Antibody variants against a bacteriophage protein

A phenylalanine on a β-strand, among loops bearing both aliphatic and acidic residues, marked the site studied on the target, a phage protein from bacteria. An antibody Fv was varied against it, and each design was compared with the best so far, called the reference. All structures and outcomes were computed predictions, and none was confirmed by experiment.

Target sequence: MKEIIKEIVSTSKRYKVQVIKRNDGFYTTEVFAWFEDYGYEYWAPIKQGLSLIDTENHAISIAIEHLKVYSGESD

Starting Fv: VH: QVQLVQSGAEVKKPGASVKVSCKASGYTLTDHMTHWVRQAPGQGLEWMGYIDPGSGNTKYNEKFRGKATMTSDTSASTAYMELSSLRSDDTAVYYCARLDIGGVDGVYWGQGTTVTVSS VL: DIVMTQSPSTLSASVGDRVTITCKASQDIDDDLAWYQQKPGKAPKLLISDATNLQSGVPSRFSGSGSGTEFTLTISSLQPDDFATYFCQQYYLFPYTFGQGTKLEIK

Predicted complex (target, then binder):
Amino acid sequence: MKEIIKEIVSTSKRYKVQVIKRNDGFYTTEVFAWFEDYGYEYWAPIKQGLSLIDTENHAISIAIEHLKVYSGESD
Amino acid sequence: QVQLVQSGAEVKKPGASVKVSCKASGYTLTDHMTHWVRQAPGQGLEWMGYIDPGSGNTKYNEKFRGKATMTSDTSASTAYMELSSLRSDDTAVYYCARLDIGGVDGVYWGQGTTVTVSS
Amino acid sequence: DIVMTQSPSTLSASVGDRVTITCKASQDIDDDLAWYQQKPGKAPKLLISDATNLQSGVPSRFSGSGSGTEFTLTISSLQPDDFATYFCQQYYLFPYTFGQGTKLEIK
Repeated sequence: MKEIIKEIVSTSKRYKVQVIKRNDGFYTTEVFAWFEDYGYEYWAPIKQGLSLIDTENHAISIAIEHLKVYSGESD
Repeated sequence: QVQLVQSGAEVKKPGASVKVSCKASGYTLTDHMTHWVRQAPGQGLEWMGYIDPGSGNTKYNEKFRGKATMTSDTSASTAYMELSSLRSDDTAVYYCARLDIGGVDGVYWGQGTTVTVSS
Repeated sequence: DIVMTQSPSTLSASVGDRVTITCKASQDIDDDLAWYQQKPGKAPKLLISDATNLQSGVPSRFSGSGSGTEFTLTISSLQPDDFATYFCQQYYLFPYTFGQGTKLEIK
């Protein structure tokens, strides 16, 4: 079972990343973008299963880096 | 292109030790776990454990605790596994692998290292 | 440890046949199951992850199904290149464990 342990939203609020703990104890990340389609608003995944990491702190660091890469934004 | 290249075959006597190397190319070693898997002749696969080269953290299958020691040299992009107090039933092919199963980074195996333990 | 039991242990089939290999887990593993192909003298090759996700470069005649405790690998039309041993592997809990293998022999 996967568990979302942290969510970080970009400065513009148009991107977010989730840090996900897998049942095997590894962590992975998933990046989402915000879509606005003619009165319809939602988050949709744009990158999934990035790097398997064995510690929470390392996974958070990777998530922040990935968020910067996909958003083009600085924190 | 991701590649894992292992050291060559070894023939050892009981009681000796052996150190298998696994040189990674095409990726940064510290970004992924390096797993070790063995396969005895005519047998299935057994997961032995992993090392996180970035932190030095290890996790061992309890069956191999005390038998296997996993280390890495990040400056050489190389992971190592040492087997101690070899017995004839340690005869197997030993693989290193990057097992990002369920992720997008993929799965890659070394070519295997045959370790033969005989009197 | 989660025990993975494959059946059959050996399977003989002809080119063009539909082949099914079964893997049973000793407990619920969700869809955290991989299928590998291994040819003599070679490392395993990942075919399928998450029970059903065909890997890039794997022929579409391979498919996976199942969840929980029972999983299948199907080859819809067997080709000569498919002669190999097939393993399932769970990655739900450490230690990761493999099925004992199914040797697929071409008649």

Numbering ran sequentially along each chain. Antibody residues are labelled heavy or light, and all others belong to the target.

The first design carried heavy Tyr50→Phe/Asp100→Ala, in CDR-H2 and CDR-H3. The starting Fv could not be placed reliably on the target, so neither old residue had assignable contacts. The variant ranked lower. Its placement was also uncertain, leaving the cost of removing a hydroxyl and a carboxylate unexplained.

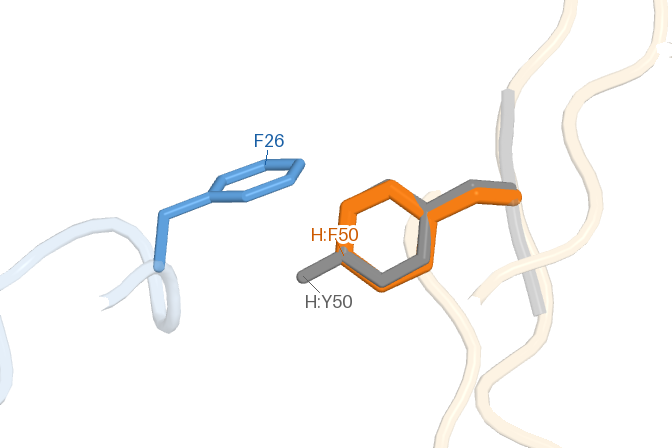
Heavy Tyr50→Phe near target Phe26, with the old binder laid onto the new pose, the old side chain gray, the new orange and the target blue. Throughout, dashed lines are the polar contacts of just the one model drawn; a bond that most other predictions lack is treated as absent in the text.

Light Asp30→Gly/Tyr96→Thr shrank residues in CDR-L1 and CDR-L3 whose partners were likewise unknown. This design was predicted to bind worse, and again no dependable structure showed why.

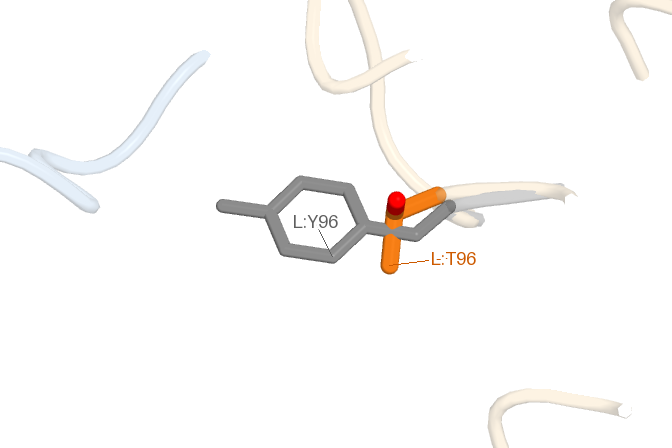
Light Tyr96→Thr, with the old binder laid onto the new pose and no target residue close enough to draw.

Heavy Met33→Ile/Val104→Asp altered CDR-H1 and CDR-H3, also without known prior contacts. It ranked far higher and became the reference. In the now well-defined complex, heavy Ile33 rested against Phe26 and Ile53 and formed a backbone hydrogen bond with Leu52. Heavy Asp104 lay against Lys47 and Gln48, hydrogen-bonding to the latter's backbone. Hydrophobic fit and main-chain pairing probably fixed the orientation, although the two edits' contributions were not separated.

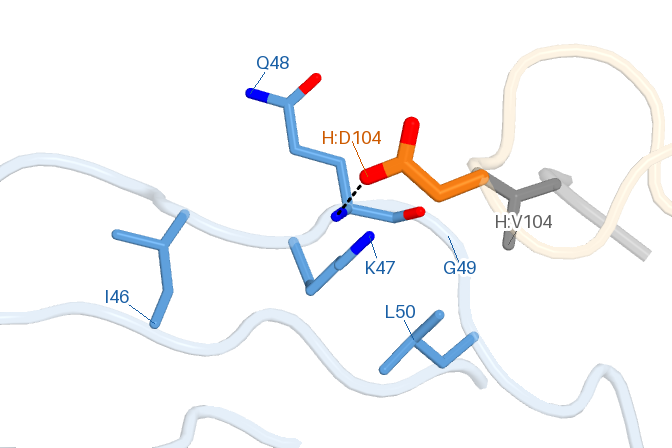
Heavy Val104→Asp beside target residues Ile46 to Leu50.

Heavy Asp52→Tyr replaced a CDR-H2 residue that hydrogen-bonded to the backbone of Asp54 despite their shared negative charge. The edit was expected to hurt greatly. The tyrosine touched Asp54 and His58, but heavy Ile33 lost its bond to Leu52 and its contact with Ile53. The ring apparently displaced CDR-H1, outweighing any relief of repulsion.

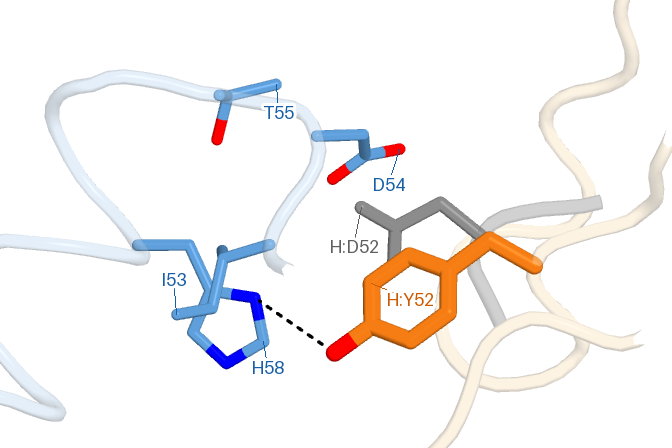
Heavy Asp52→Tyr with target Ile53, Asp54, Thr55 and His58.

Heavy His35→Met/Asp104→Ser/Asp105→Met was combined with light Tyr91→Asp. Heavy His35 had touched Phe26, the two aspartates had bonded to the backbones of Gln48 and Ser51, and light Tyr91 had grazed Arg22 and Asp24. The combination ranked far worse. Light Asp91 formed a salt bridge with Arg22, but none of the new heavy residues held a stable contact, suggesting that an ion pair could not replace the lost attachments.

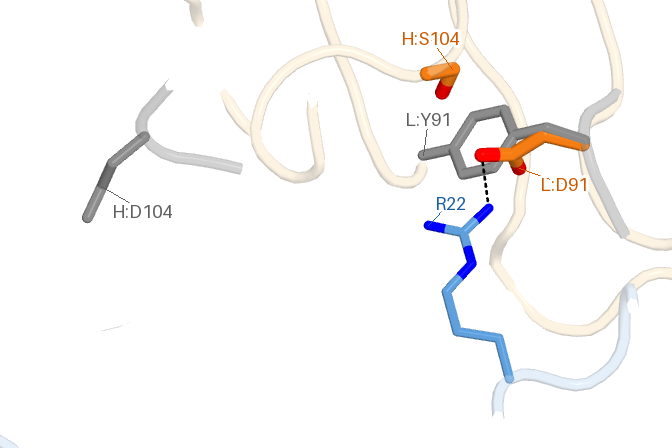
Heavy Asp104→Ser and light Tyr91→Asp with target Arg22, the old binder laid onto the new pose.

Heavy Tyr50→His/Ser55→Phe removed CDR-H2 hydroxyls from residues that hydrogen-bonded to Asp54; the tyrosine had also leaned on Phe26. Predicted binding was much worse, and the complex became uncertain. The carboxylate of Asp54 plausibly needed those donors, and a phenylalanine side chain offers none.

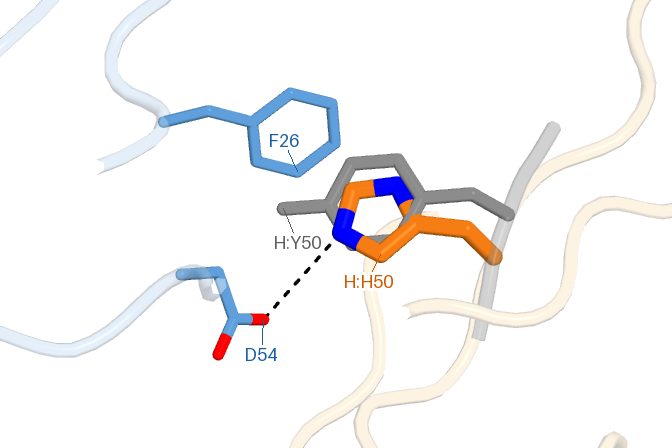
Heavy Tyr50→His near target Phe26 and Asp54.

Heavy Ile33→Leu merely moved a branch in the side chain lying against Phe26 and Ile53. The design ranked far lower and had no reliable placement. Since the isomers share size and hydrophobic character, shape probably decided the fit.

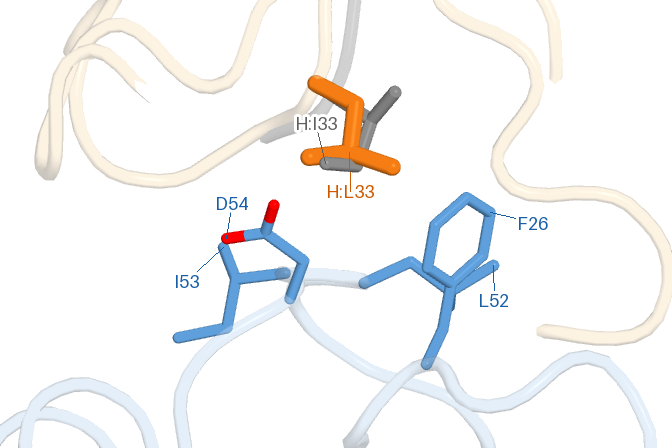
Heavy Ile33→Leu among target Phe26, Leu52, Ile53 and Asp54.

In heavy Asp31→Ser/His32→Tyr/Asp52→His/Asp100→Leu, the outgoing aspartates had contacted Ile62, Asp54 and Leu52, respectively, while the histidine had brushed the loop from Ser51 to Ile53. Together the edits were expected to hurt severely. With no trustworthy complex, the loss could not be traced to any one of them.

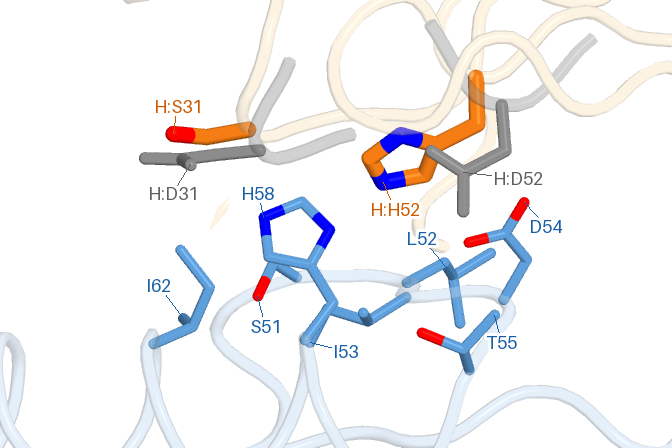
Heavy Asp52→His/Asp31→Ser with target Ser51 to Thr55, His58 and Ile62.

Light Phe94→Ile exchanged a CDR-L3 ring that touched Asp24 and Phe26. It was predicted to bind better and was carried forward. The isoleucine kept only the Phe26 contact, while heavy Ile33 gained packing against Leu52 and Asp54, and heavy Asp100 bonded to the Leu52 backbone. The smaller side chain may have let the heavy chain settle closer.

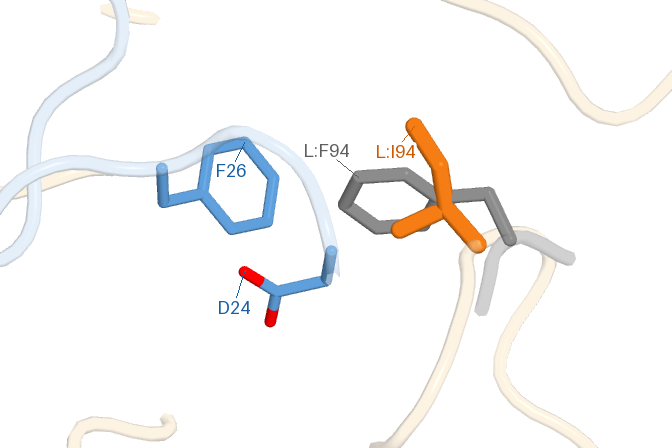
Light Phe94→Ile beside target Asp24 and Phe26.

Heavy His32→Ile/Leu99→Met/Asp105→Trp came with light Tyr92→Leu. The first two positions had made only marginal contact, whereas heavy Asp105 had engaged Leu50 and the Ser51 backbone, and light Tyr92 had bonded to Asn23 and Asp24. This design ranked far worse, with its orientation unresolved. Replacing a small hydrogen-bond acceptor with a bulky indole was one possible cause.

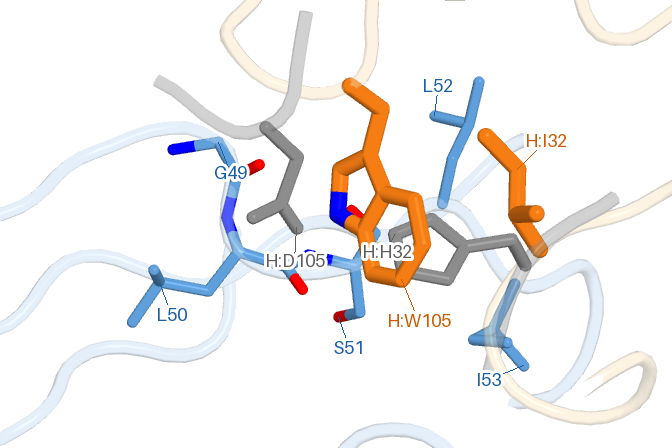
Heavy Asp105→Trp/His32→Ile along target residues Gly49 to Ile53.

Another design joined heavy Leu29→Phe/Gly103→Leu to light Tyr92→Asp/Leu93→Ser. Heavy Leu29 had lacked a steady target partner, heavy Gly103 had skimmed Gln48 and Gly49, and both light residues had rested on Asn23. It ranked higher, and all four edits entered the reference. Heavy Leu103 packed against Thr28, Gly49 and Leu52, and light Asp92 added a hydrogen bond to Asn23. Heavy Phe29 still had no steady contact and light Ser93 had little, but heavy Asp31 gained bonds to Leu52 and His58. Added hydrophobic burial and better polar pairing may both have contributed.

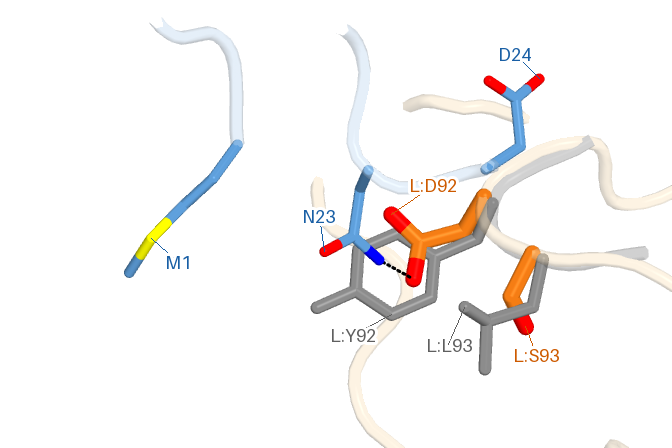
Light Tyr92→Asp/Leu93→Ser with target Met1, Asn23 and Asp24.

Heavy Gly54→Gln added a side chain where CDR-H2 had only just reached His58, on the target helix. The variant was predicted to bind far worse. Although the glutamine hydrogen-bonded to His58, heavy Asp31 lost its hold on Leu52, His58 and Ile62. The new contact seemed to compete with more useful ones.

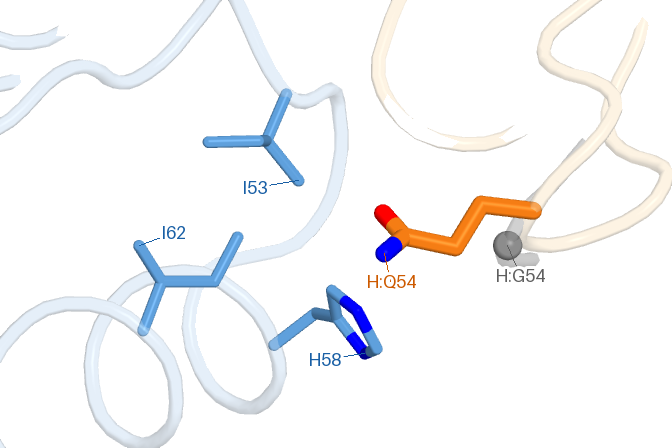
Heavy Gly54→Gln near target Ile53, His58 and Ile62.

Heavy Ile33→Val/Ser55→Asp shortened the residue nestled against Phe26, Leu52 and Ile53 and put a charge on a hydrogen-bond partner of Asp54. The pair ranked much lower, and no dependable complex emerged. An underfilled hydrophobic patch, repulsion from Asp54, or both could have been responsible.

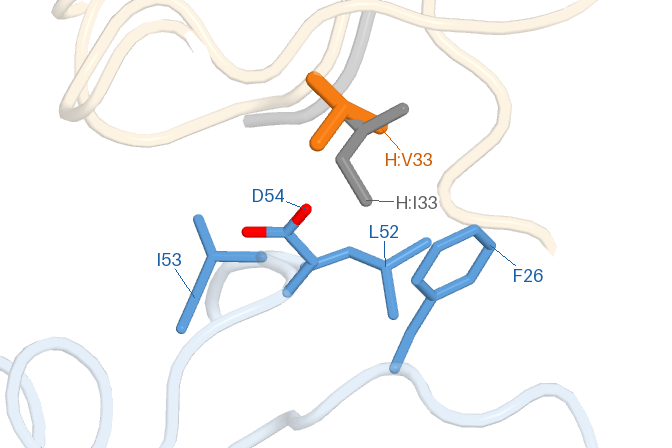
Heavy Ile33→Val with target Phe26 and Leu52 to Asp54, the variant laid onto the earlier pose.

Heavy Asp52→Leu/Gly54→Pro changed the aspartate lying against Ile53 and Asp54 and the glycine near His58. These edits were expected to hurt substantially, and the Fv could no longer be positioned with confidence. Leucine cannot make a side-chain hydrogen bond and proline restricts the backbone, so either might have disrupted CDR-H2.

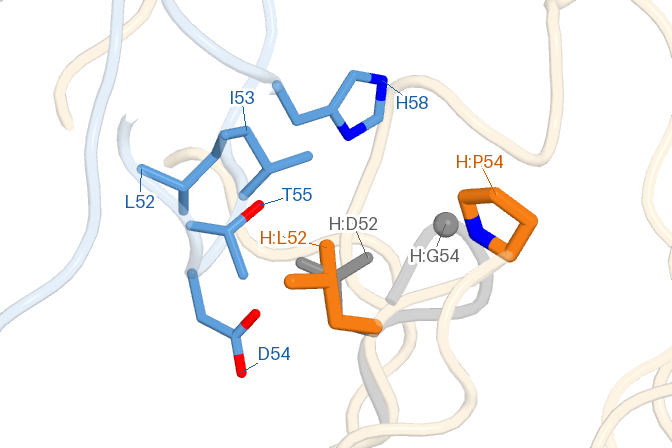
Heavy Asp52→Leu/Gly54→Pro with target Leu52 to Thr55 and His58, the variant laid onto the earlier pose.

Heavy Asp52→Glu accompanied light Gln55→Glu/Asp92→Tyr/Ile94→Leu. Heavy Asp52 had bonded to Asp54, light Asp92 had bonded to Asn23 and Asp24, and light Ile94 had touched Phe26; light Gln55 had no regular target contact. The result ranked far worse. Heavy Glu52 retained the old contacts and reached His58, and light Leu94 still met Phe26. However, light Tyr92 made no hydrogen bond to Asn23, and heavy Asp31 parted from Leu52, His58 and Ile62. Competition for His58 may have recurred, though no edit was isolated.

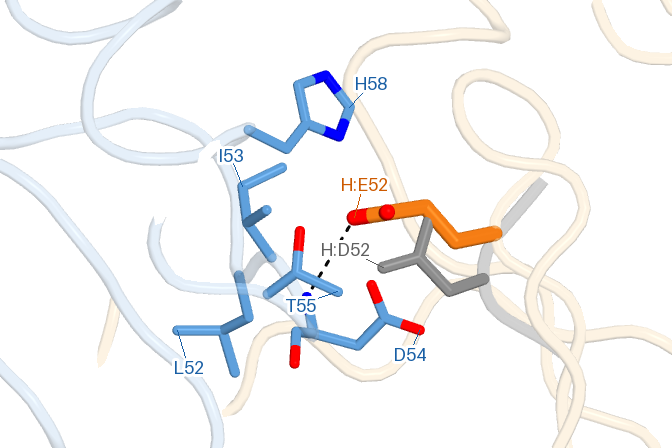
Heavy Asp52→Glu beside target Leu52 to Thr55 and His58.

Heavy Asp31→Phe/Asp104→Lys replaced one aspartate spanning Leu52, His58 and Ile62 and another paired with the backbone of Gln48 and Gly49. It was predicted to bind worse. The phenylalanine kept the Leu52 bond and lay against Ser51, Ile62 and His66, but the lysine scarcely reached Gln48, and heavy Asp105 lost its contacts from Gly49 to Ser51. Loosening of CDR-H3 probably outweighed the new packing.

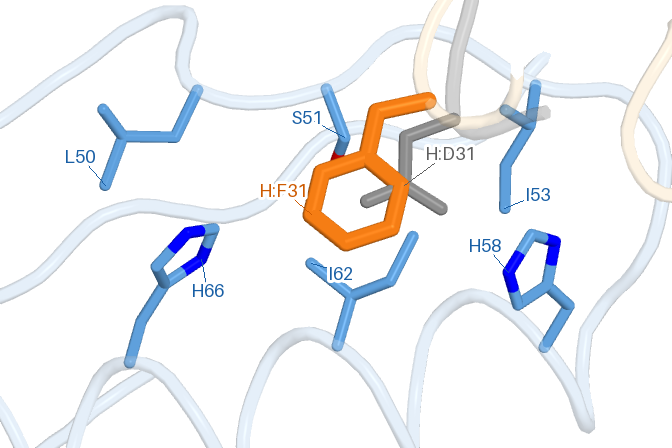
Heavy Asp31→Phe with target Ser51, His58, Ile62 and His66.

The best design overall was the eleventh, which ranked far higher than the start. It carried heavy Leu29→Phe/Met33→Ile/Gly103→Leu/Val104→Asp and light Tyr92→Asp/Leu93→Ser/Phe94→Ile.

Final Fv: VH: QVQLVQSGAEVKKPGASVKVSCKASGYTFTDHITHWVRQAPGQGLEWMGYIDPGSGNTKYNEKFRGKATMTSDTSASTAYMELSSLRSDDTAVYYCARLDIGLDDGVYWGQGTTVTVSS VL: DIVMTQSPSTLSASVGDRVTITCKASQDIDDDLAWYQQKPGKAPKLLISDATNLQSGVPSRFSGSGSGTEFTLTISSLQPDDFATYFCQQYDSIPYTFGQGTKLEIK

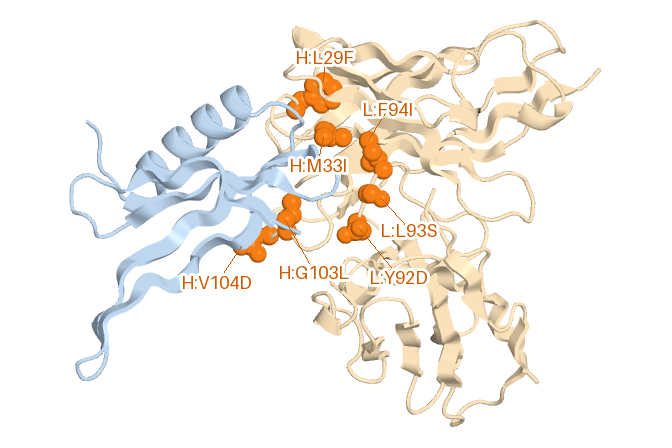
The final complex, with the target pale blue, the binder pale orange and side chains differing from the start as orange spheres.

The predictions favored closely fitted aliphatic side chains on the patch formed by Phe26, Leu52 and Ile53: isoleucine at heavy 33 and light 94 and, less certainly, leucine at heavy 103. Around it they favored polar contacts, with heavy Asp104 and Asp105 following the backbone from Gln48 to Ser51, heavy Tyr50, Asp52, Ser55 and Asn57 surrounding Asp54, heavy Asp31 reaching His58, and light Asp92 and Tyr96 meeting Asn23 and Asp24. They disfavored reshaping heavy Ile33, enlarging heavy Asp52 or Gly54, and combinations that removed the CDR-H3 aspartates or the hydroxyls facing Asp54. New contacts generally did not pay when they came at the expense of existing bonds to the target backbone.